An antibody Fv against a YgiT-type zinc finger protein

The surface covered by this antibody Fv includes the cysteine-bearing loops of its target, a bacterial YgiT-type zinc finger domain-containing protein, and runs across a strand to a helix. It offers nonpolar side chains, exposed backbone and several charged groups. Every structure and binding outcome here comes from computation, and none is measured.

Target sequence: MANCPLCGGEKKLGKTIYSVDLRGGVVVVRDVPAQICSQCGEEWIDAQTAQVLEEIVNEAKKRACQVEVLSF

Starting design: VH: EVQLVQSGAEVKKPGSSVKVSCKASGGTFSSYGISWVRQAPGQGLEWMGVIYPSNGNTDYAQKFQGRVTITADESTSTAYMELSSLRSEDTAVYYCARATRETRSPALQYWGQGTLVTVSS VL: NFMLTQPHSVSESPGKTVTISCTRSSGSELQIYIQWYQQRPGSAPTTVIYRNNQRPSGVPDRFSGSIDSSSNSASLTISGLKTEDEADYYCQSYDYDVSTYVFGGGTKLTVL

Here is the predicted structure of the unmutated complex.
Amino acid sequence: MANCPLCGGEKKLGKTIYSVDLRGGVVVVRDVPAQICSQCGEEWIDAQTAQVLEEIVNEAKKRACQVEVLSF
Amino acid sequence: EVQLVQSGAEVKKPGSSVKVSCKASGGTFSSYGISWVRQAPGQGLEWMGVIYPSNGNTDYAQKFQGRVTITADESTSTAYMELSSLRSEDTAVYYCARATRETRSPALQYWGQGTLVTVSS
Amino acid sequence: NFMLTQPHSVSESPGKTVTISCTRSSGSELQIYIQWYQQRPGSAPTTVIYRNNQRPSGVPDRFSGSIDSSSNSASLTISGLKTEDEADYYCQSYDYDVSTYVFGGGTKLTVL
């Protein structure tokens, strides 16, 4: 398992919350799979997870909600 | 807010070594890794390795394993890159660079000004 | 364990839009975010996109990034091209298997 690219600490599997401000609203996605650095606390999301998040956010833009909370 | 200032240009003979310094200011020196990236004339960026001052760990690109040594001195907030057994192909600008939590990614957000190392036969 | 491939050069007229591609050589499941750097002649690189599509403070919104998992690629798009955008552009990722930074070969953007 690769170390944290920021601080060199060990990473552990976990979950995080992803949010993005879209100027017309906020989208929050809970239960996002991540590796979490035990030393600096930074959360690392792989490219597949990032792609799914982008798709979720793009669909949320179509709904034009001021606040939307989703699960991964 | 983070600044990285590197040592000056050097001219070296083949077979010798070079040690380039990178002094960091702003922010906490020990919190994040300092990477070294080189660029030969007219060529692209090539990552060489990183040191993590908090624990002294290093990672090196396979191409440079055995020739590069990256160190850090916390008392002076300075990282060093030493490249041995220099060849003419090692002529390049050498950059130090740092990723921090600001971007929440391995983006190298802060760069030194670069140090030209010329290896002439 | 992977490489990032970019076109050697691209060109476009001021005011137009250009897209620079960055393609991974393998479909490894250990992929990380894509970053983009701008490097003007004689200067150190600067970050214009991180985490696939995020802009650092001070980078104009005419710079945007995207990824396409079906083609294993990323794109940097620059709209409303200005002459000061003429530079070399590099994509970058991180290989978590071997703890290495991976740069694309770079793309020279010419604004004609």

Residues are numbered sequentially along each chain, not by an antibody scheme. Each design is made from the current lead and compared with it, beginning with the starting design.

With light-chain Y33->N and S99->F, the binder is predicted to bind about as before. Position 33 gives up a marginal contact with target I45, while F99 settles against target A2, which serine only grazed. The pose shifts, and heavy-chain N57 gains a hydrogen bond to target N3 as heavy-chain R101 loses one to target C40. Gains and losses appear to cancel, and the starting design remains the current lead.

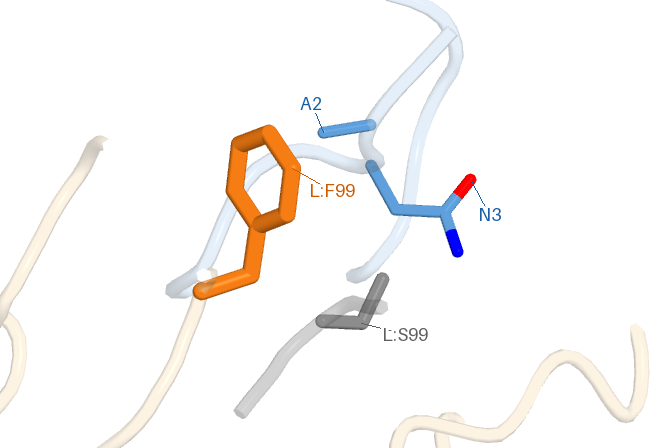
Light-chain S99->F, with the old side chain in gray, the new one in orange and target A2 and N3 in blue. Only one of the repeated predictions is pictured each time, with dashes for its possible hydrogen bonds; only those that persist from model to model count as bonds in the text.

For heavy-chain Y32->F with light-chain E29->I, the forecast is far better binding. Without its hydroxyl, the ring in CDR-H1 lies against target C7 as well as L6, plausibly suiting this nonpolar spot. Position 29 has no steady contact before or after, but in the shifted pose its neighbor, light-chain L30, meets target E54 and makes a backbone hydrogen bond to target Y18. Heavy-chain R101 loses its salt bridge with target E42. Neither replacement can be credited alone, and both enter the current lead.

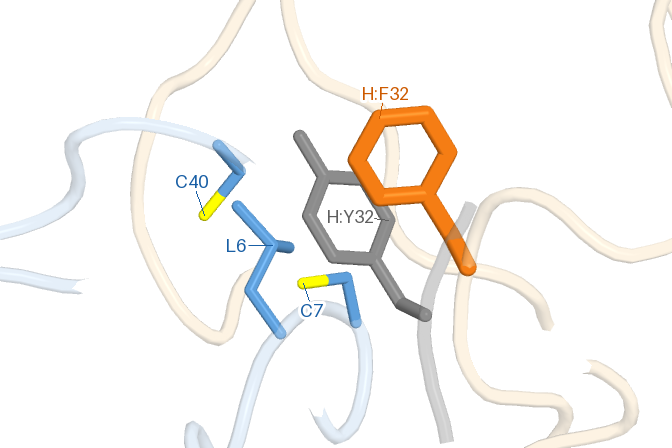
Heavy-chain Y32->F with target L6, C7 and C40.

According to the prediction, the heavy-chain R101->L variant binds far worse than the current lead. In CDR-H3, arginine donates a hydrogen bond to the backbone of target C40, whereas leucine only rests against that residue. This exchange alone does not explain the size of the drop. The replacement is set aside.

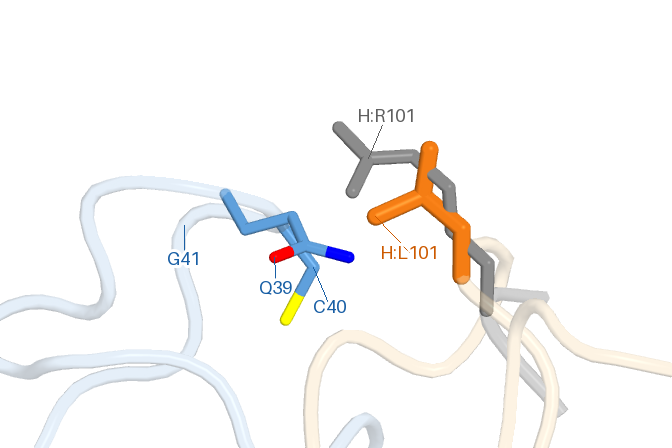
Heavy-chain R101->L with target Q39, C40 and G41.

The predicted effect of heavy-chain S31->T with light-chain Y96->W is much weaker binding. Position 31 stays peripheral. In CDR-L3, tryptophan keeps tyrosine's contacts with target P5 and W44 and adds K11, but heavy-chain F32 loses target C7. The larger ring may disturb the fit, although it is not tested alone. Neither replacement is kept.

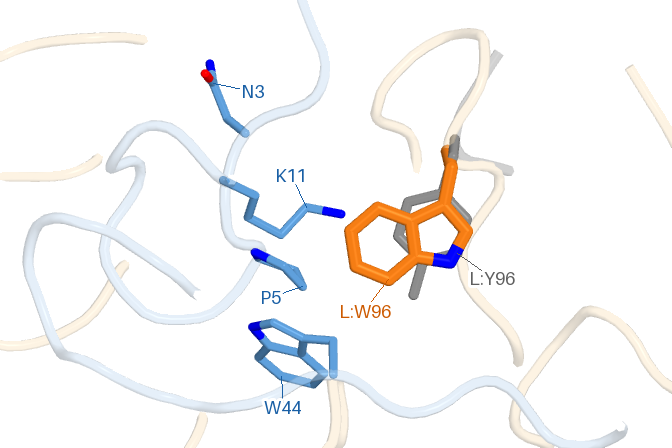
Light-chain Y96->W with target P5, K11 and W44, the old binder laid onto the new pose.

Carrying heavy-chain N55->Q and light-chain Q31->V, the binder is expected to bind less readily. Position 55 trades a hydrogen bond to the backbone of target G8 for simple contact. Position 31, in CDR-L1, loses its bond to the backbone of target I45 and its contacts with D46 and A47, retaining only A50. Heavy-chain S54 also loses its bond to target C7. The missing hydrogen bonds are a plausible cause, and the current lead stands.

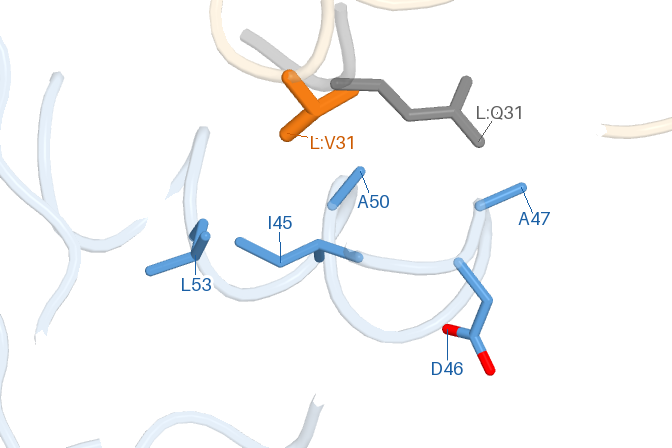
Light-chain Q31->V with target I45, D46, A47, A50 and L53.

For light-chain Q31->V alone, the computed verdict is far worse binding. Valine again reaches only target A50, being shorter than glutamine and lacking an amide to bond with the I45 backbone. This replacement is therefore enough to do harm, and heavy-chain N55->Q may have softened it in the previous design. Glutamine stays.

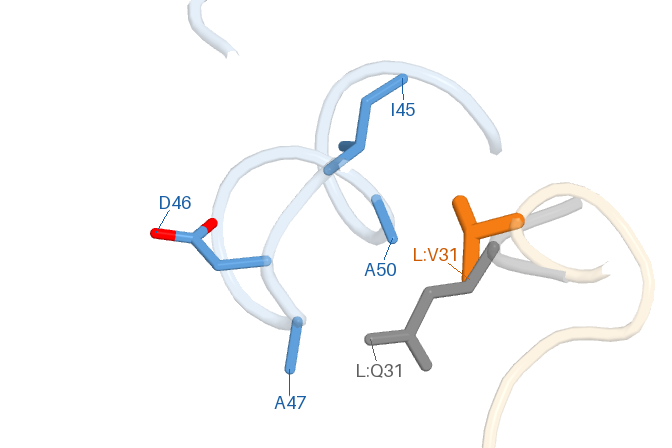
Light-chain Q31->V with target I45, D46, A47 and A50.

The variant with heavy-chain R101->P and light-chain L30->V is predicted to bind far worse than the current lead. Proline cannot donate the hydrogen bond to target C40 and only brushes L6. Valine loses leucine's close contact with target E54 and V57, along with the backbone bond to Y18. Light-chain framework contacts with target V20 and K61 also vanish, suggesting a wider loosening. Both replacements are dropped.

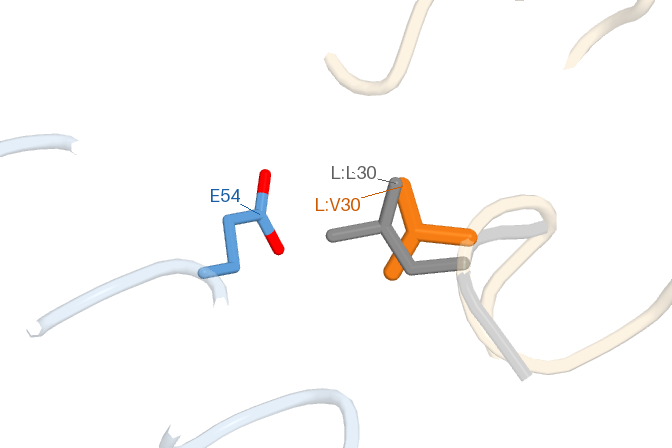
Light-chain L30->V with target E54, the old binder laid onto the new pose.

The expected effect of heavy-chain R101->I is stronger binding. Isoleucine exchanges the hydrogen bond to target C40 for nonpolar contact, light-chain Q31 closes on target I45, and light-chain D68 gains a salt bridge with target K61. Leucine also gives the C40 contact and this salt bridge, so neither explains the difference between the isomers. Branching nearer the backbone may suit the loop better. This design becomes the current lead.

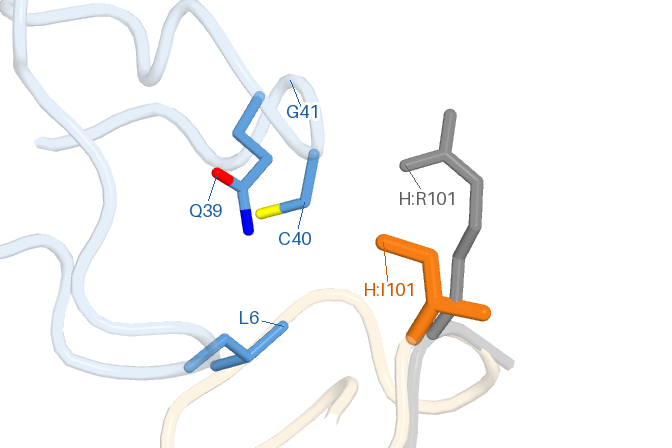
Heavy-chain R101->I with target L6, Q39, C40 and G41.

With light-chain Y94->R and Y96->R, the modelled binder engages the target far less readily. Both CDR-L3 tyrosines lie against target P5, and Y96 also meets W44. The variant has no reliable pose, so its contacts are unknown. Flexible, charged side chains are probably poor substitutes for rings on this nonpolar patch, and the tyrosines stay.

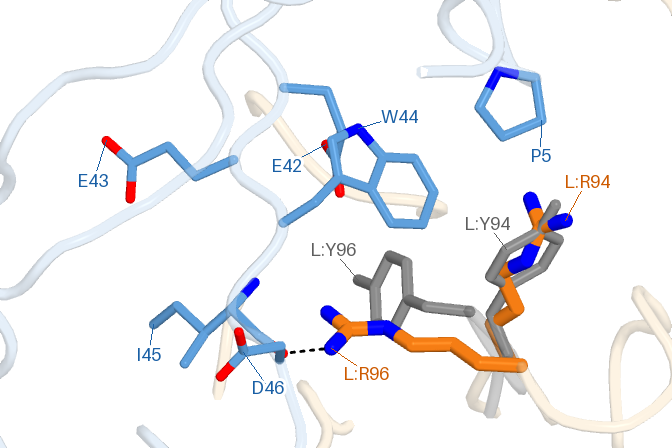
Light-chain Y94->R and Y96->R with target P5, E42 and W44.

For heavy-chain Y52->M with light-chain Y96->K, the prediction is much poorer binding. In the current lead, Y52 of CDR-H2 spans target P5 through G8, and Y96 covers P5 and W44. The variant cannot be placed with confidence. Losing two broad aromatic surfaces may be responsible, and neither replacement is carried forward.

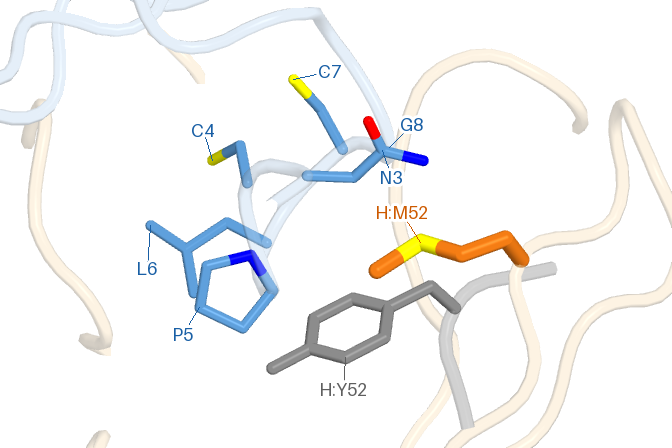
Heavy-chain Y52->M with target N3 through G8.

By computation, the light-chain Y33->W variant binds far worse than the current lead. Tyrosine and tryptophan alike only skim target E42 and E43, so the contacts do not explain the result. Tyrosine is retained.

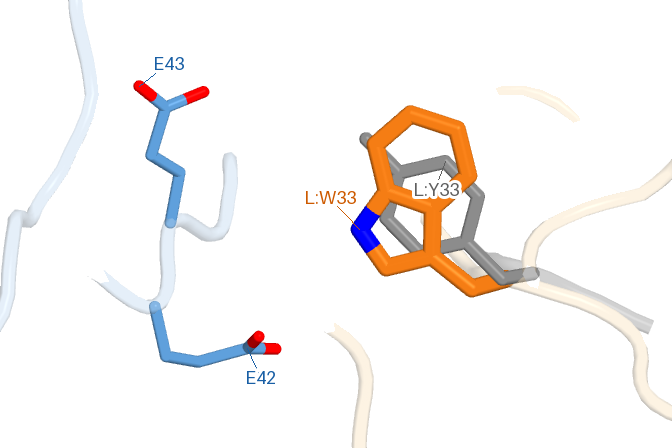
Light-chain Y33->W with target E42 and E43.

The modelled effect of heavy-chain Y52->F with light-chain Q31->V is a large loss of binding. Phenylalanine preserves the ring's contacts with target P5 through G8. Valine touches target I45 and A50 but loses D46, A47 and the hydrogen bond to I45. Its earlier showing could account for the loss, leaving the value of the Y52 hydroxyl unresolved. The current lead is unchanged.

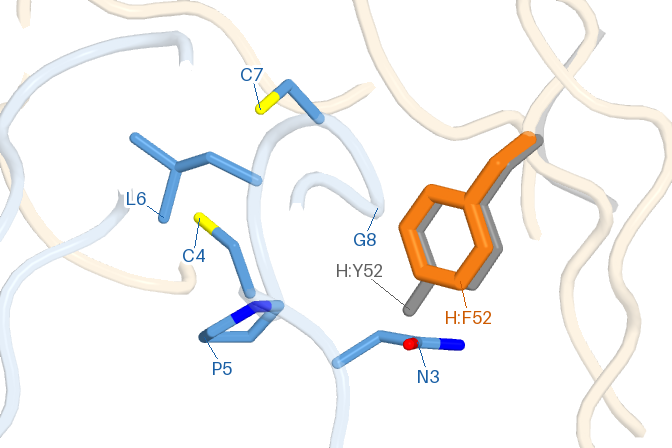
Heavy-chain Y52->F with target N3 through G8.

Given heavy-chain P106->L and light-chain L30->Q, the binder is predicted to bind far less readily. P106 sits against target P5 and L6, while L30 lies among target Y18, L53, E54 and V57. No dependable pose emerges for the variant. Removing proline may loosen CDR-H3, and a polar amide may suit the largely nonpolar site of L30 poorly. Both are set aside.

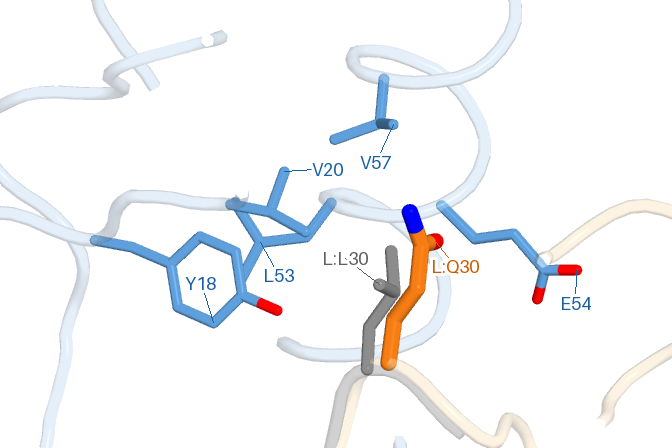
Light-chain L30->Q with target Y18, L53, E54 and V57, the variant laid onto the earlier design's pose.

For heavy-chain Y52->L and P106->G, the forecast is far worse binding. Both original rings contact target P5 and L6, and the variant's placement is too uncertain to assign new contacts. Smaller side chains and a more flexible CDR-H3 may leave this target loop poorly held. The current lead stands.

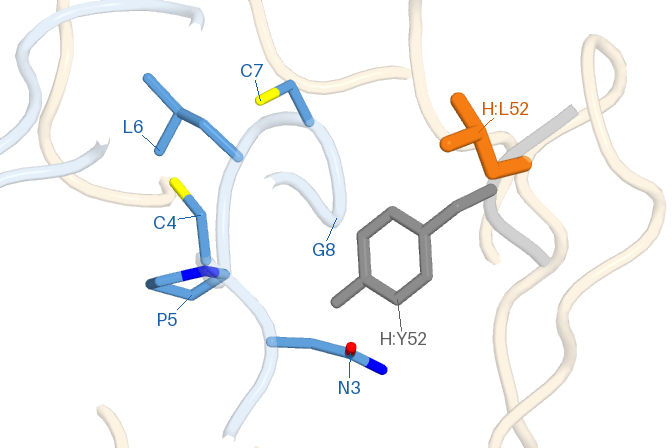
Heavy-chain Y52->L with target N3 through G8, the variant laid onto the earlier design's pose.

According to the prediction, the variant with heavy-chain S105->V and light-chain S28->V binds better than the current lead. Position 105 only grazes target L6 and E42 with either residue. At position 28 in CDR-L1, valine turns a glancing approach to target A50 and E54 into close contact, plausibly by supplying more nonpolar surface to the helix. The salt bridge from light-chain D68 to target K61 is lost. Both replacements enter the current lead.

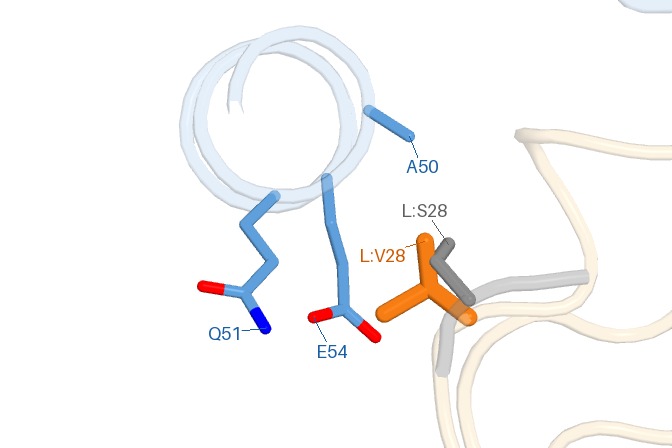
Light-chain S28->V with target A50, Q51 and E54.

The predicted effect of light-chain V28->S is much weaker binding. Serine falls back to faint contact with target A50 and E54. Because heavy-chain V105 remains, this reversal isolates a contribution from V28, though it does not show whether V105 helps. Valine stays.

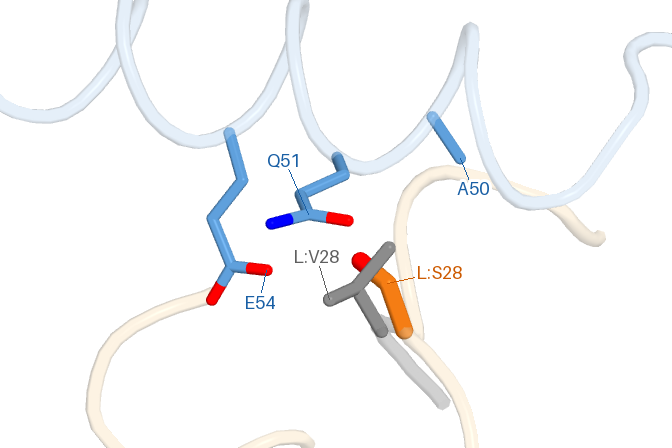
Light-chain V28->S with target A50, Q51 and E54.

With heavy-chain G33->D and P106->A, the binder is computed to bind far less readily. Aspartate keeps the backbone hydrogen bond with target L6 but puts a charged side chain against that leucine, and alanine loses proline's contact with target P5. Heavy-chain F32 and Y52 part from target C7, and heavy-chain N55 loses its bond to target G8. New contacts, including a hydrogen bond from light-chain Y96 to target E42, apparently fail to compensate. Neither replacement is kept.

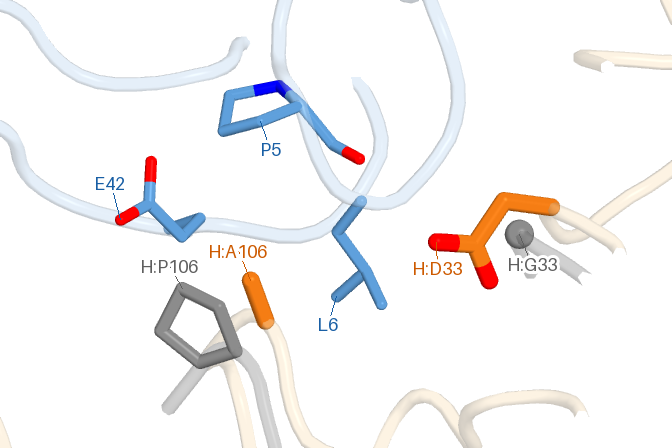
Heavy-chain G33->D and P106->A with target P5, L6 and E42.

For heavy-chain Y52->F with light-chain L30->G, the predicted result is far worse binding. Phenylalanine lacks the hydroxyl that bonds to the backbone of target P5, and glycine has no side chain to lay against target E54 and V57. With no trustworthy pose and two simultaneous replacements, the blame cannot be divided. The current lead is retained.

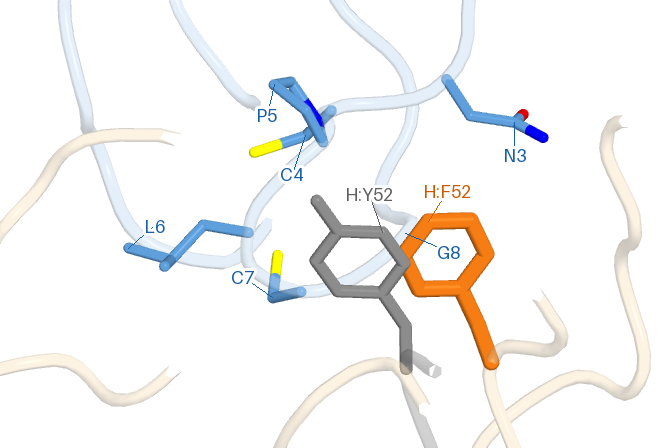
Heavy-chain Y52->F with target N3 through G8.

The best design overall carries heavy-chain Y32->F, R101->I and S105->V with light-chain S28->V and E29->I. It is predicted to bind far better than the starting design, and its interface is modelled with confidence.

Final design: VH: EVQLVQSGAEVKKPGSSVKVSCKASGGTFSSFGISWVRQAPGQGLEWMGVIYPSNGNTDYAQKFQGRVTITADESTSTAYMELSSLRSEDTAVYYCARATIETRVPALQYWGQGTLVTVSS VL: NFMLTQPHSVSESPGKTVTISCTRSSGVILQIYIQWYQQRPGSAPTTVIYRNNQRPSGVPDRFSGSIDSSSNSASLTISGLKTEDEADYYCQSYDYDVSTYVFGGGTKLTVL

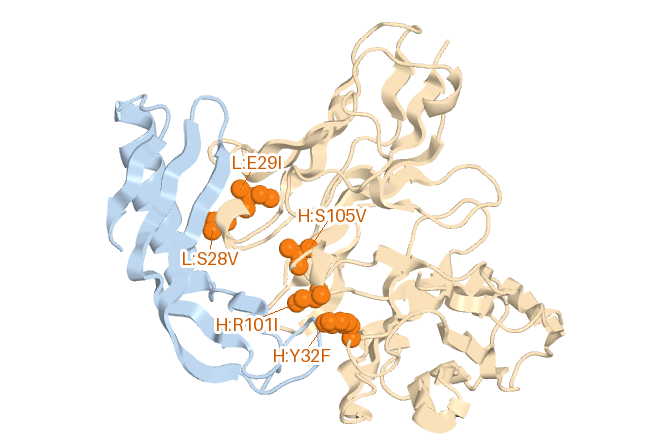
The whole final complex, with the target in pale blue, the binder in pale orange and side chains that differ from the start as orange spheres.

The predictions favor a binder that surrounds the target's P5 to G8 loop with rings: heavy-chain F32, Y52 and P106, and light-chain Y94 and Y96, the last also reaching target W44. Heavy-chain G33, Y52, S54 and N55 hydrogen-bond to that loop's backbone. Most of this evidence comes from paired replacements, so it supports the arrangement more firmly than any one residue. Beside target C40, heavy-chain position 101 does best with isoleucine among the residues tried.

Along the target helix, the predictions favor nonpolar side chains of sufficient reach, valine at light-chain 28 and leucine at 30, with glutamine at 31 to bond to the backbone of target I45. Light-chain framework residues I67, S69 and S70 extend the interface to target V20, N58 and K61. The predictions argue against exchanging the central rings for charged or aliphatic side chains, shortening light-chain L30 or Q31, putting tryptophan at light-chain 33, and treating leucine as equivalent to isoleucine at heavy-chain 101.